# Recognition of a Rieske protein by a minibinder

The target is a Rieske (2Fe-2S) protein from Pseudomonadota, or possibly one domain of it.

Target sequence: MKEILLADFDEIPERGRKIFSVEGVQVGIFRIDDQIYAWRNTCPHQGGPVCQGKLMRAVEERLDDQHRSLGVHFIEGSLNIICPWHGYEFDVRTGRYAGAADLHLIPQPHQVREGKIYVSIDD

Starting binder, 89 residues: GKEYVVRILFRDIETDKQYGFPLTPGDENYKGLDLEEILGKEFIEKLKKMSKEEAQKFLDENYDFIYEKLKKKLNENAKYTLNIIVIKV

The two are predicted to dock like this:
Amino acid sequence: MKEILLADFDEIPERGRKIFSVEGVQVGIFRIDDQIYAWRNTCPHQGGPVCQGKLMRAVEERLDDQHRSLGVHFIEGSLNIICPWHGYEFDVRTGRYAGAADLHLIPQPHQVREGKIYVSIDD
Amino acid sequence: GKEYVVRILFRDIETDKQYGFPLTPGDENYKGLDLEEILGKEFIEKLKKMSKEEAQKFLDENYDFIYEKLKKKLNENAKYTLNIIVIKV
Repeated sequence: MKEILLADFDEIPERGRKIFSVEGVQVGIFRIDDQIYAWRNTCPHQGGPVCQGKLMRAVEERLDDQHRSLGVHFIEGSLNIICPWHGYEFDVRTGRYAGAADLHLIPQPHQVREGKIYVSIDD
Repeated sequence: GKEYVVRILFRDIETDKQYGFPLTPGDENYKGLDLEEILGKEFIEKLKKMSKEEAQKFLDENYDFIYEKLKKKLNENAKYTLNIIVIKV
């Protein structure tokens, strides 16, 4: 493992992302409430460029006792990334797929020190 | 009787237009859409015979099929996200 300086923390937009290519690996760096989350730009479904997808808040649907929709609303504070290939939707904080399947983004080891973002890449 | 219902949420990621299946009263996006027509009678008949756990697994395993069928019915050139929710009743 070697550690590579990727960027200054302030380069990453709040509730946004930047994508970096480093040592043949593409990584997505996301920022939410001044925390950094790092994921490989490879969808666990079939390898699509998941970090290049659409950022959206998660949604929740409420149903009445007859299972009719009472509406769909955004979950405040949430942020999901949607793979552009097949629409798989993942929580940016946890990397977990929004549905029931056991599927998650591929973690990219990282550290933030003194306002700079470092990633760890296999030699 | 079934011991569960299936909700499928299909959202256009560019327009935020949403389609929830089975059809929801008051959802203007649902007019003229029939899930059995879109997915096929055999698919729906298999699903009707499953437990909640089997249904969730079956639907998860058929994510791509469902995604492509809905996309073709609505707009083949659009990009969507798909959420499949099995709810015990």

The site spans both strands and loops of the target. The strands present the acidic E61 and E89 among nonpolar residues such as M56, V59, L63 and I82. The loops contribute H45, H86 and the stretch from Y97 to A101, with G87 and Y88 following H86 into a strand. The binder meets this surface mainly through its first and third strands and its third helix.

All structures and outcomes described here are computed, and none comes from an assay. Each mutant is made from the best design so far, called the incumbent, and is compared with it. Substitutions always refer to the binder.

## 1. R7N and E68I

Binder R7, on the first strand, forms a salt bridge with target E61 and rests against L63, while binder E68, on the third helix, grazes target H86. The mutant is predicted to be a far weaker binder than the incumbent and is dropped. It has no reliable placement on the target. Loss of the charge pair is a plausible cause, but the substitutions cannot be judged separately.

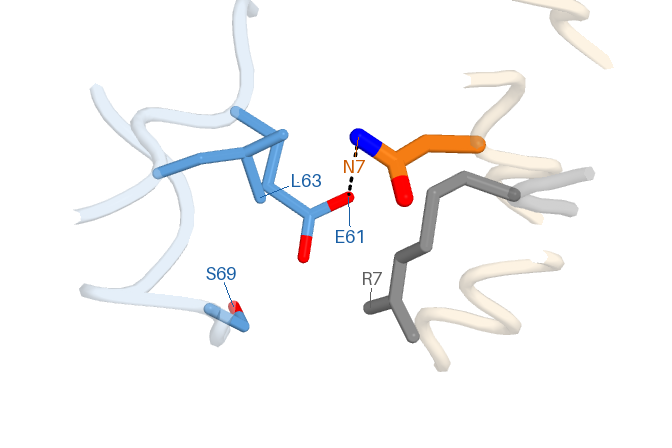
R7N beside target E61, L63 and S69, with the old side chain gray, the new one orange and target residues blue. Dashes in these pictures mark polar contacts in a single prediction; the description keeps to bonds found in a majority of the models.

## 2. L9I and N83F

Binder L9, on the first strand, lies against target E61, and binder N83, on the third, only brushes target E89 and A98. The pair yields a binder expected to grip much less firmly, so the incumbent stays. I9 scarcely reaches E61, while F83 settles against target V59. The added nonpolar contact apparently fails to offset looser packing at position 9 or the burden of a bulky ring.

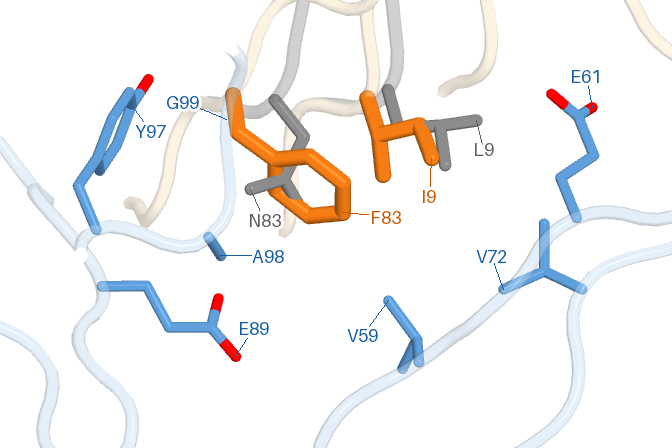
N83F and L9I near target V59, E61, V72 and E89.

## 3. R11V and D60F

On the first strand, binder R11 covers target V59 and pairs with E89. On the helix, binder D60 touches target A101 and hydrogen-bonds to its backbone. Predicted binding is severely impaired, and neither substitution is kept. No dependable complex emerges, perhaps because nonpolar side chains can replace neither the salt bridge nor the hydrogen bond.

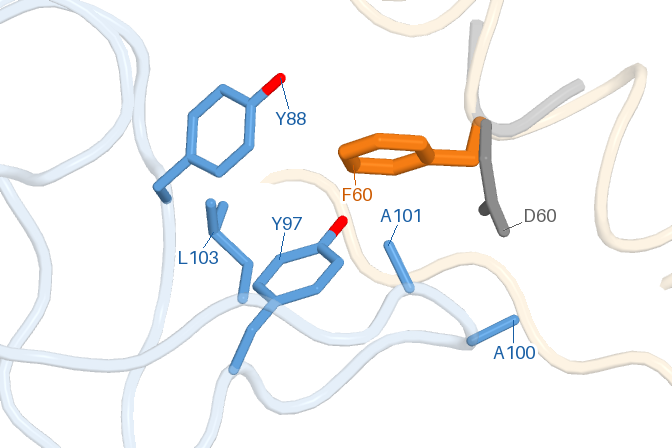
D60F near target Y88, Y97, A100 and A101.

## 4. I13N and D64N

Binder I13, in a loop, nestles against target M56 and I82 and makes a backbone hydrogen bond with K54. Binder D64, on the helix, hydrogen-bonds to target H45. The calculation marks this mutant as probably a much worse binder, and it is set aside. Its position on the target is uncertain. A polar amide would suit the greasy patch poorly, and removing the charge at 64 may add to the cost.

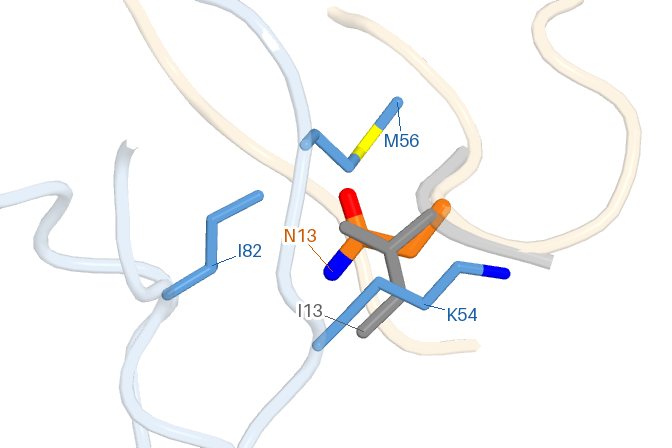
I13N, laid onto the incumbent's pose, with target K54, M56 and I82.

## 5. Y67F and I87R

Binder Y67, on the helix, leans on target H86, and binder I87, on the third strand, meets target L63. The mutant is predicted to be a stronger binder and becomes the incumbent.

F67 contacts target G87 as well as H86. R87 retains the L63 contact and forms a salt bridge with target E61. Elsewhere, binder R7 gains packing against E61 and binder N83 gains a hydrogen bond to target E89, although binder D60 loses its bond to target A101. Arginine seems suited to a spot where an acid adjoins a leucine, since it carries its charge on a hydrocarbon stem. The ring at 67 may also sit better without its hydroxyl, and either change could account for the gain.

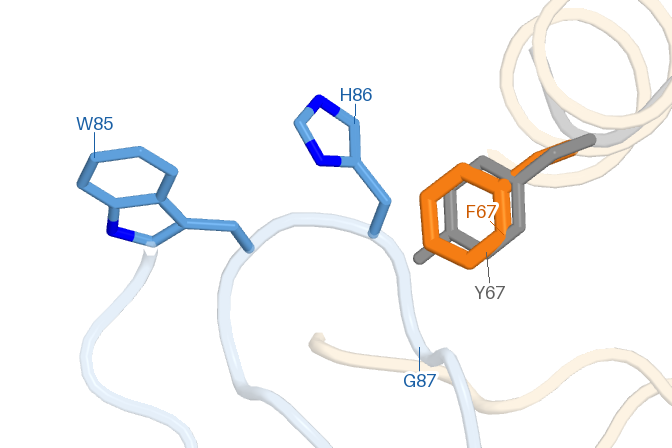
Y67F beside target W85, H86 and G87.

## 6. E14A and Y63H

Binder E14, in a loop, skims target K54. Binder Y63, on the helix, presses against target H86 and Y88 and hydrogen-bonds to the backbone of H86 and G87. The modelled grip is much less firm, and the incumbent stands.

A14 still skims K54. H63 keeps the H86 bond and Y88 contact but loses the G87 bond and H86 packing. Binder D64 gains a bond to Y88, while binder I13 leaves target M56. The smaller ring probably cannot span the surface that tyrosine covers, though E14A may contribute.

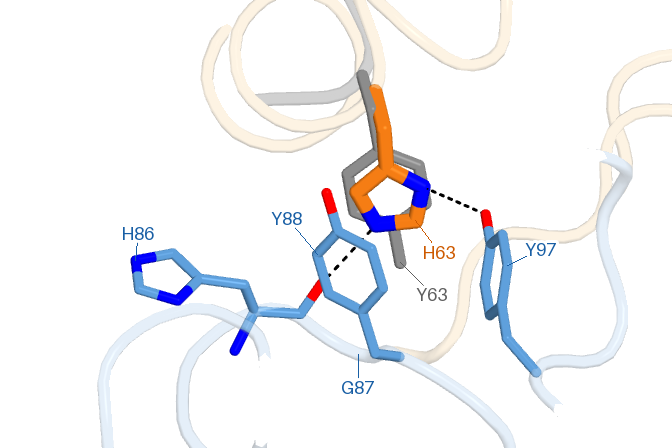
Y63H among target H86, G87, Y88 and Y97.

## 7. Q18L and N83D

Binder Q18, on the second strand, has no persistent partner in the incumbent, whereas binder N83 hydrogen-bonds to target E89. Computed binding is greatly impaired, and the pair is discarded. There is no trustworthy structure to inspect, but aspartate would put a negative charge where an amide bonds to a carboxylate, so repulsion is a reasonable inference.

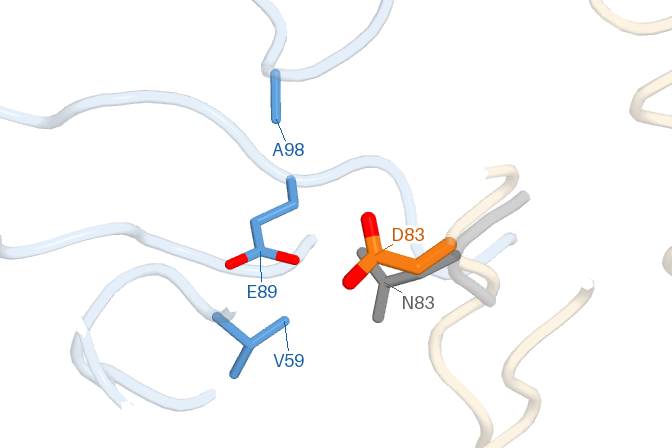
N83D near target V59, E89 and A98.

## 8. Y63F and F67Y

These substitutions move a hydroxyl along the binder helix, from Y63, which bonds to the backbone of target H86 and G87, to F67, which lies against the same residues. The prediction is for a far worse binder, so the incumbent remains. No binding mode is well defined. The rings appear to have different jobs, with the hydroxyl useful at 63 and no substitute for it offered at 67.

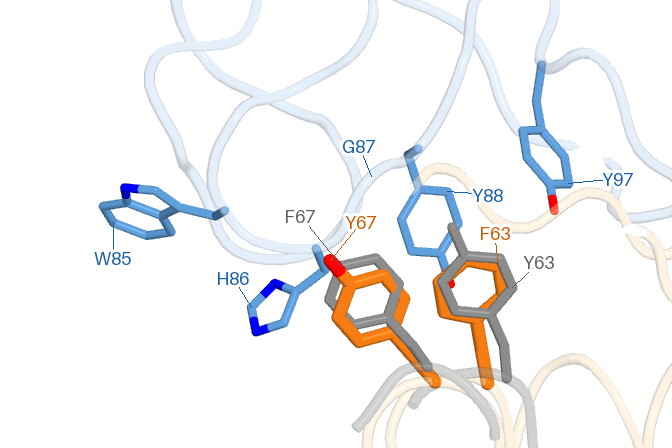
Y63F and F67Y with target W85, H86, G87, Y88 and Y97.

## 9. D60E and V89Q

Binder D60 now only grazes target A100 and A101, and the binder's terminal V89 has no lasting contact. This mutant is predicted to bind more strongly and takes over as incumbent.

E60 lies against target Y97 and A100, hydrogen-bonding to the former and to the backbone of the latter. Binder Y63 gains a bond to the backbone of target Y88, and binder D64 also bonds to Y88. Binder Q89 merely brushes target H67. The contacts suggest that glutamate's extra methylene brings the acid within reach of new partners, although a contribution from V89Q cannot be excluded.

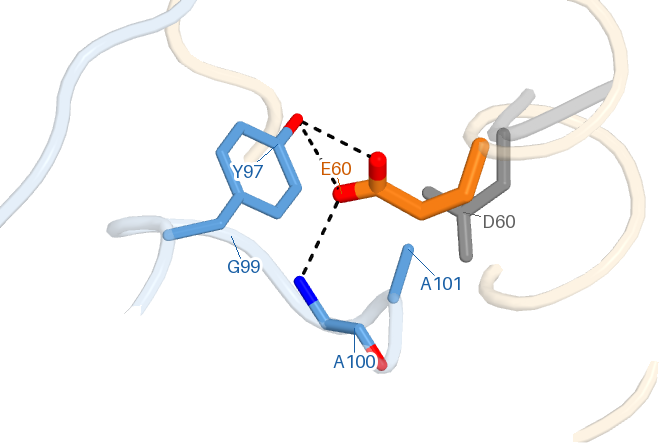
D60E beside target Y97, G99, A100 and A101.

## 10. Q56I and T81H

Binder Q56, on the helix, rests on target A100. Binder T81, on the third strand, fits against target I82 and G87 and hydrogen-bonds to E89 and the G87 backbone. The resulting binder is expected to hold the target far less firmly and is not retained. Its placement is unresolved. Histidine may be too large for the niche that threonine fills, but the effect of Q56I is unknown.

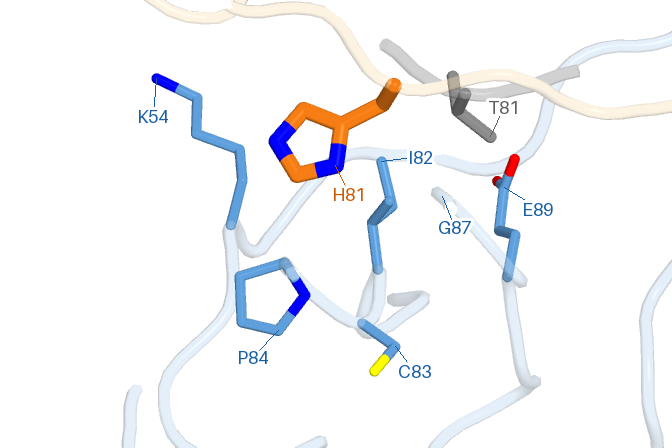
T81H among target I82, P84, G87 and E89.

## 11. Y63W and E68N

Binder Y63 now bonds to the backbone of target H86, G87 and Y88, and binder E68 lightly touches H86. Binding is predicted to be badly impaired, leaving the incumbent in place.

The binder shifts on the target. W63 contacts target Y88 and Y97 but keeps only the backbone bond to H86, and N68 finds no steady partner. Binder R11 loses its packing against target V59, and binder D64 its bond to Y88. The larger ring seems to gain surface at the expense of the surrounding network.

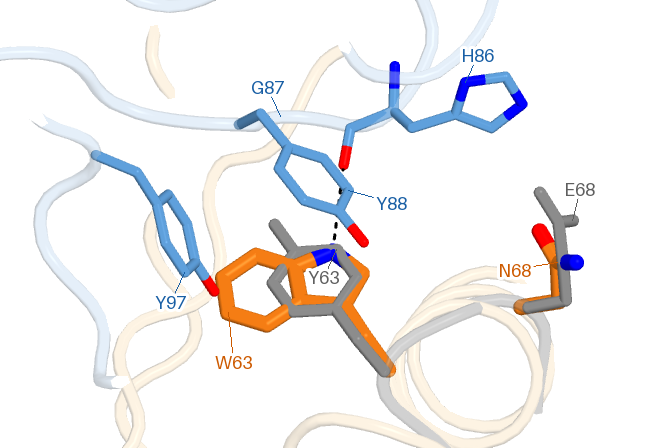
Y63W and E68N near target H86, G87, Y88 and Y97.

## 12. I85N and R87L

On the third strand, binder I85 just reaches target E61, while binder R87 pairs with that acid and lies along target L63. By calculation this is probably a much poorer binder, and it goes no further. No convincing complex is found. Leucine cannot sustain the salt bridge, and asparagine, which favors strands less than isoleucine does, may unsettle the binder itself.

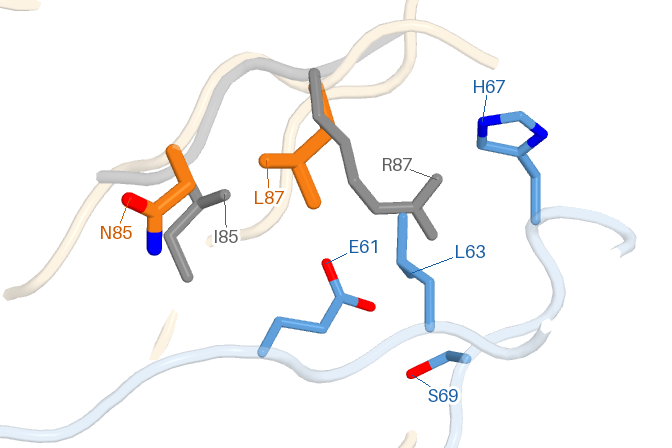
R87L and I85N, laid onto the incumbent's pose, with target E61, L63 and H67.

## 13. E60D and F67Y

Both substitutions restore starting residues. Binder E60 engages target Y97 and A100, and binder F67 covers target H86 and G87. The mutant is a weaker predicted binder, so E60 and F67 stay.

D60 contacts only target A101, and Y67 only H86. The hydrogen bonds from binder Y63 and D64 to target Y88 disappear, as does the contact between binder I13 and target M56. This largely undoes the contacts gained in mutant 9 and supports a role for reach at position 60, though F67Y may share the cost.

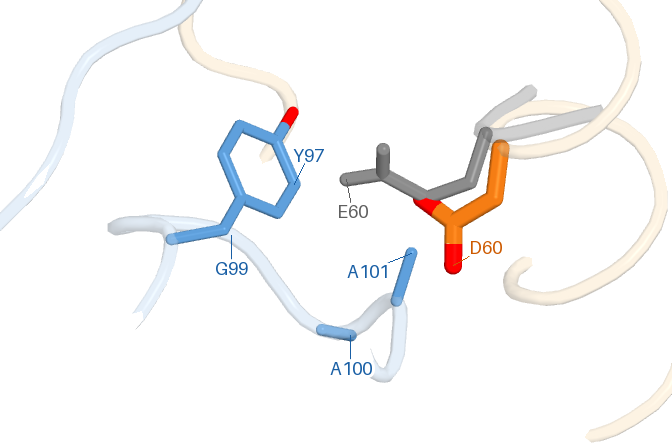
E60D beside target Y97, G99, A100 and A101.

## 14. F67Y and R87E

The ring against target H86 and G87 regains its hydroxyl, and the binder arginine paired with target E61 becomes an acid. The computed grip is far looser, and the mutant is rejected. It adopts no reliable orientation, plausibly because like charges would now face each other at E61.

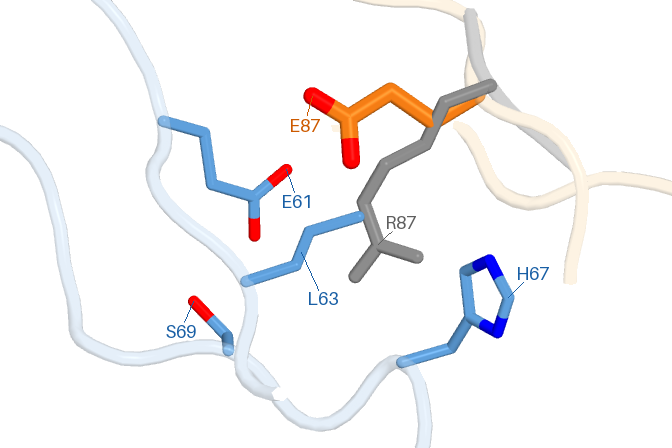
R87E, laid onto the incumbent's pose, with target E61, L63 and H67.

## 15. Y63N and N83H

Binder Y63 bonds to the target backbone from H86 to Y88, and binder N83 to target E89. Modelled binding is sharply impaired, and the incumbent is unchanged. The new contacts cannot be assigned with confidence. Asparagine is probably too short to stand in for tyrosine, and histidine may fit poorly beside E89.

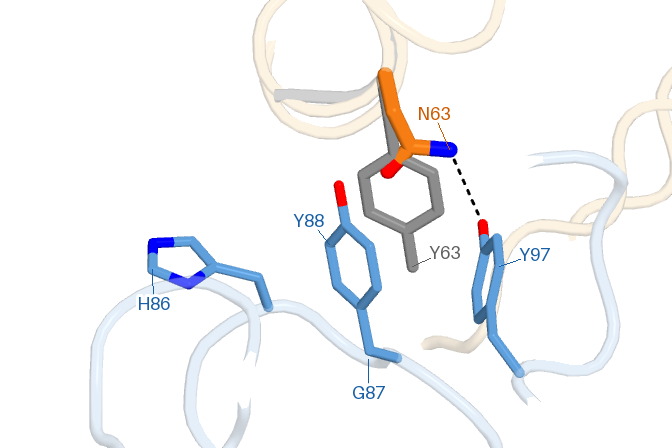
Y63N among target H86, G87, Y88 and Y97.

## 16. F67Y and R87L

Binder F67 sits against target H86 and G87, and binder R87 against target E61 and L63. The mutant is predicted to be a much worse binder and is not carried forward.

Y67 retains only H86 and L87 only L63, and binder D64 loses its bond to target Y88. New contacts from binder R7 and Q89 to target H67, and from binder Q18 to target V72, do not compensate. Mutant 13 also carries F67Y and suffers less, which points to the missing salt bridge as a substantial part of the loss.

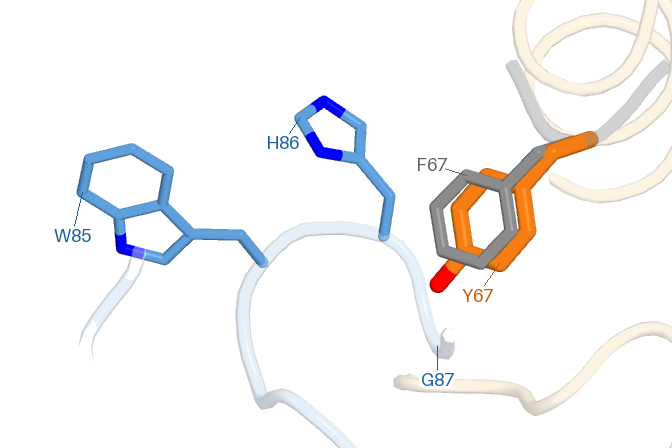
F67Y beside target W85, H86 and G87.

## 17. E60M and D64G

Binder E60 hydrogen-bonds to target Y97 and A100, and binder D64 to target H45 and Y88. The mutant is expected to be a far weaker binder, and the incumbent holds. No well-defined complex results. Neither replacement can reproduce the carboxylate bonds, and glycine may also destabilize the helix.

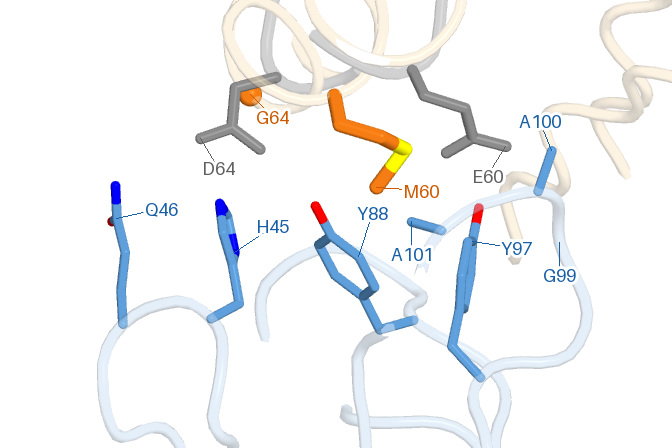
E60M and D64G near target H45, Y88, Y97 and A100.

## What the target asks of a binder

The best design is mutant 9, which carries D60E, Y67F, I87R and V89Q. It is predicted to bind far better than the starting design, and its interface is modelled with confidence.

Final sequence: GKEYVVRILFRDIETDKQYGFPLTPGDENYKGLDLEEILGKEFIEKLKKMSKEEAQKFLEENYDFIFEKLKKKLNENAKYTLNIIVRKQ

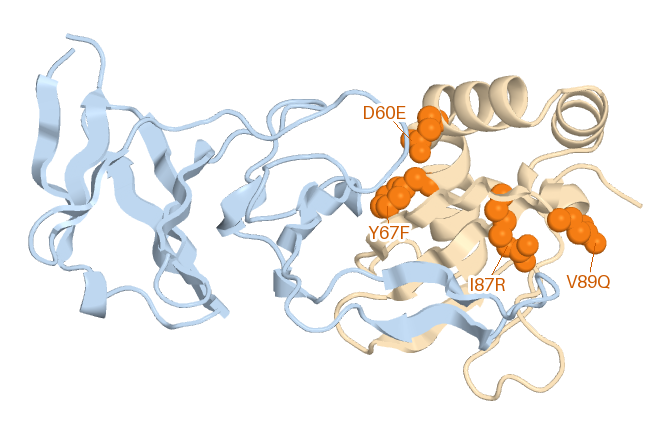
The whole final complex, with the target pale blue, the binder pale orange and side chains that differ from the start as orange spheres.

Every mutant carries two substitutions, so preferences at single positions remain inferences. On the binder's strands, the predictions favor partners for the target's acids: arginines at 7 and 87 for E61, and arginine at 11, a compact threonine at 81 and a neutral asparagine at 83 for E89. Nonpolar packing accompanies these, with binder L9 against target V72 and binder I13 against target M56 and I82.

On the helix, they favor tyrosine at 63 for the target backbone from H86 to Y88, and phenylalanine at 67 against target H86 and G87. Position 60 appears best served by glutamate, long enough to reach target Y97 and A100, and position 64 by aspartate, which bonds to target H45 and Y88.

The predictions disfavor acids at binder positions 83 and 87, added bulk at 81, a polar residue at 13, and every replacement tried for Y63. They also argue against trading a salt bridge or hydrogen bond for nonpolar surface alone, since this site seems to reward side chains that pack and make polar bonds at once.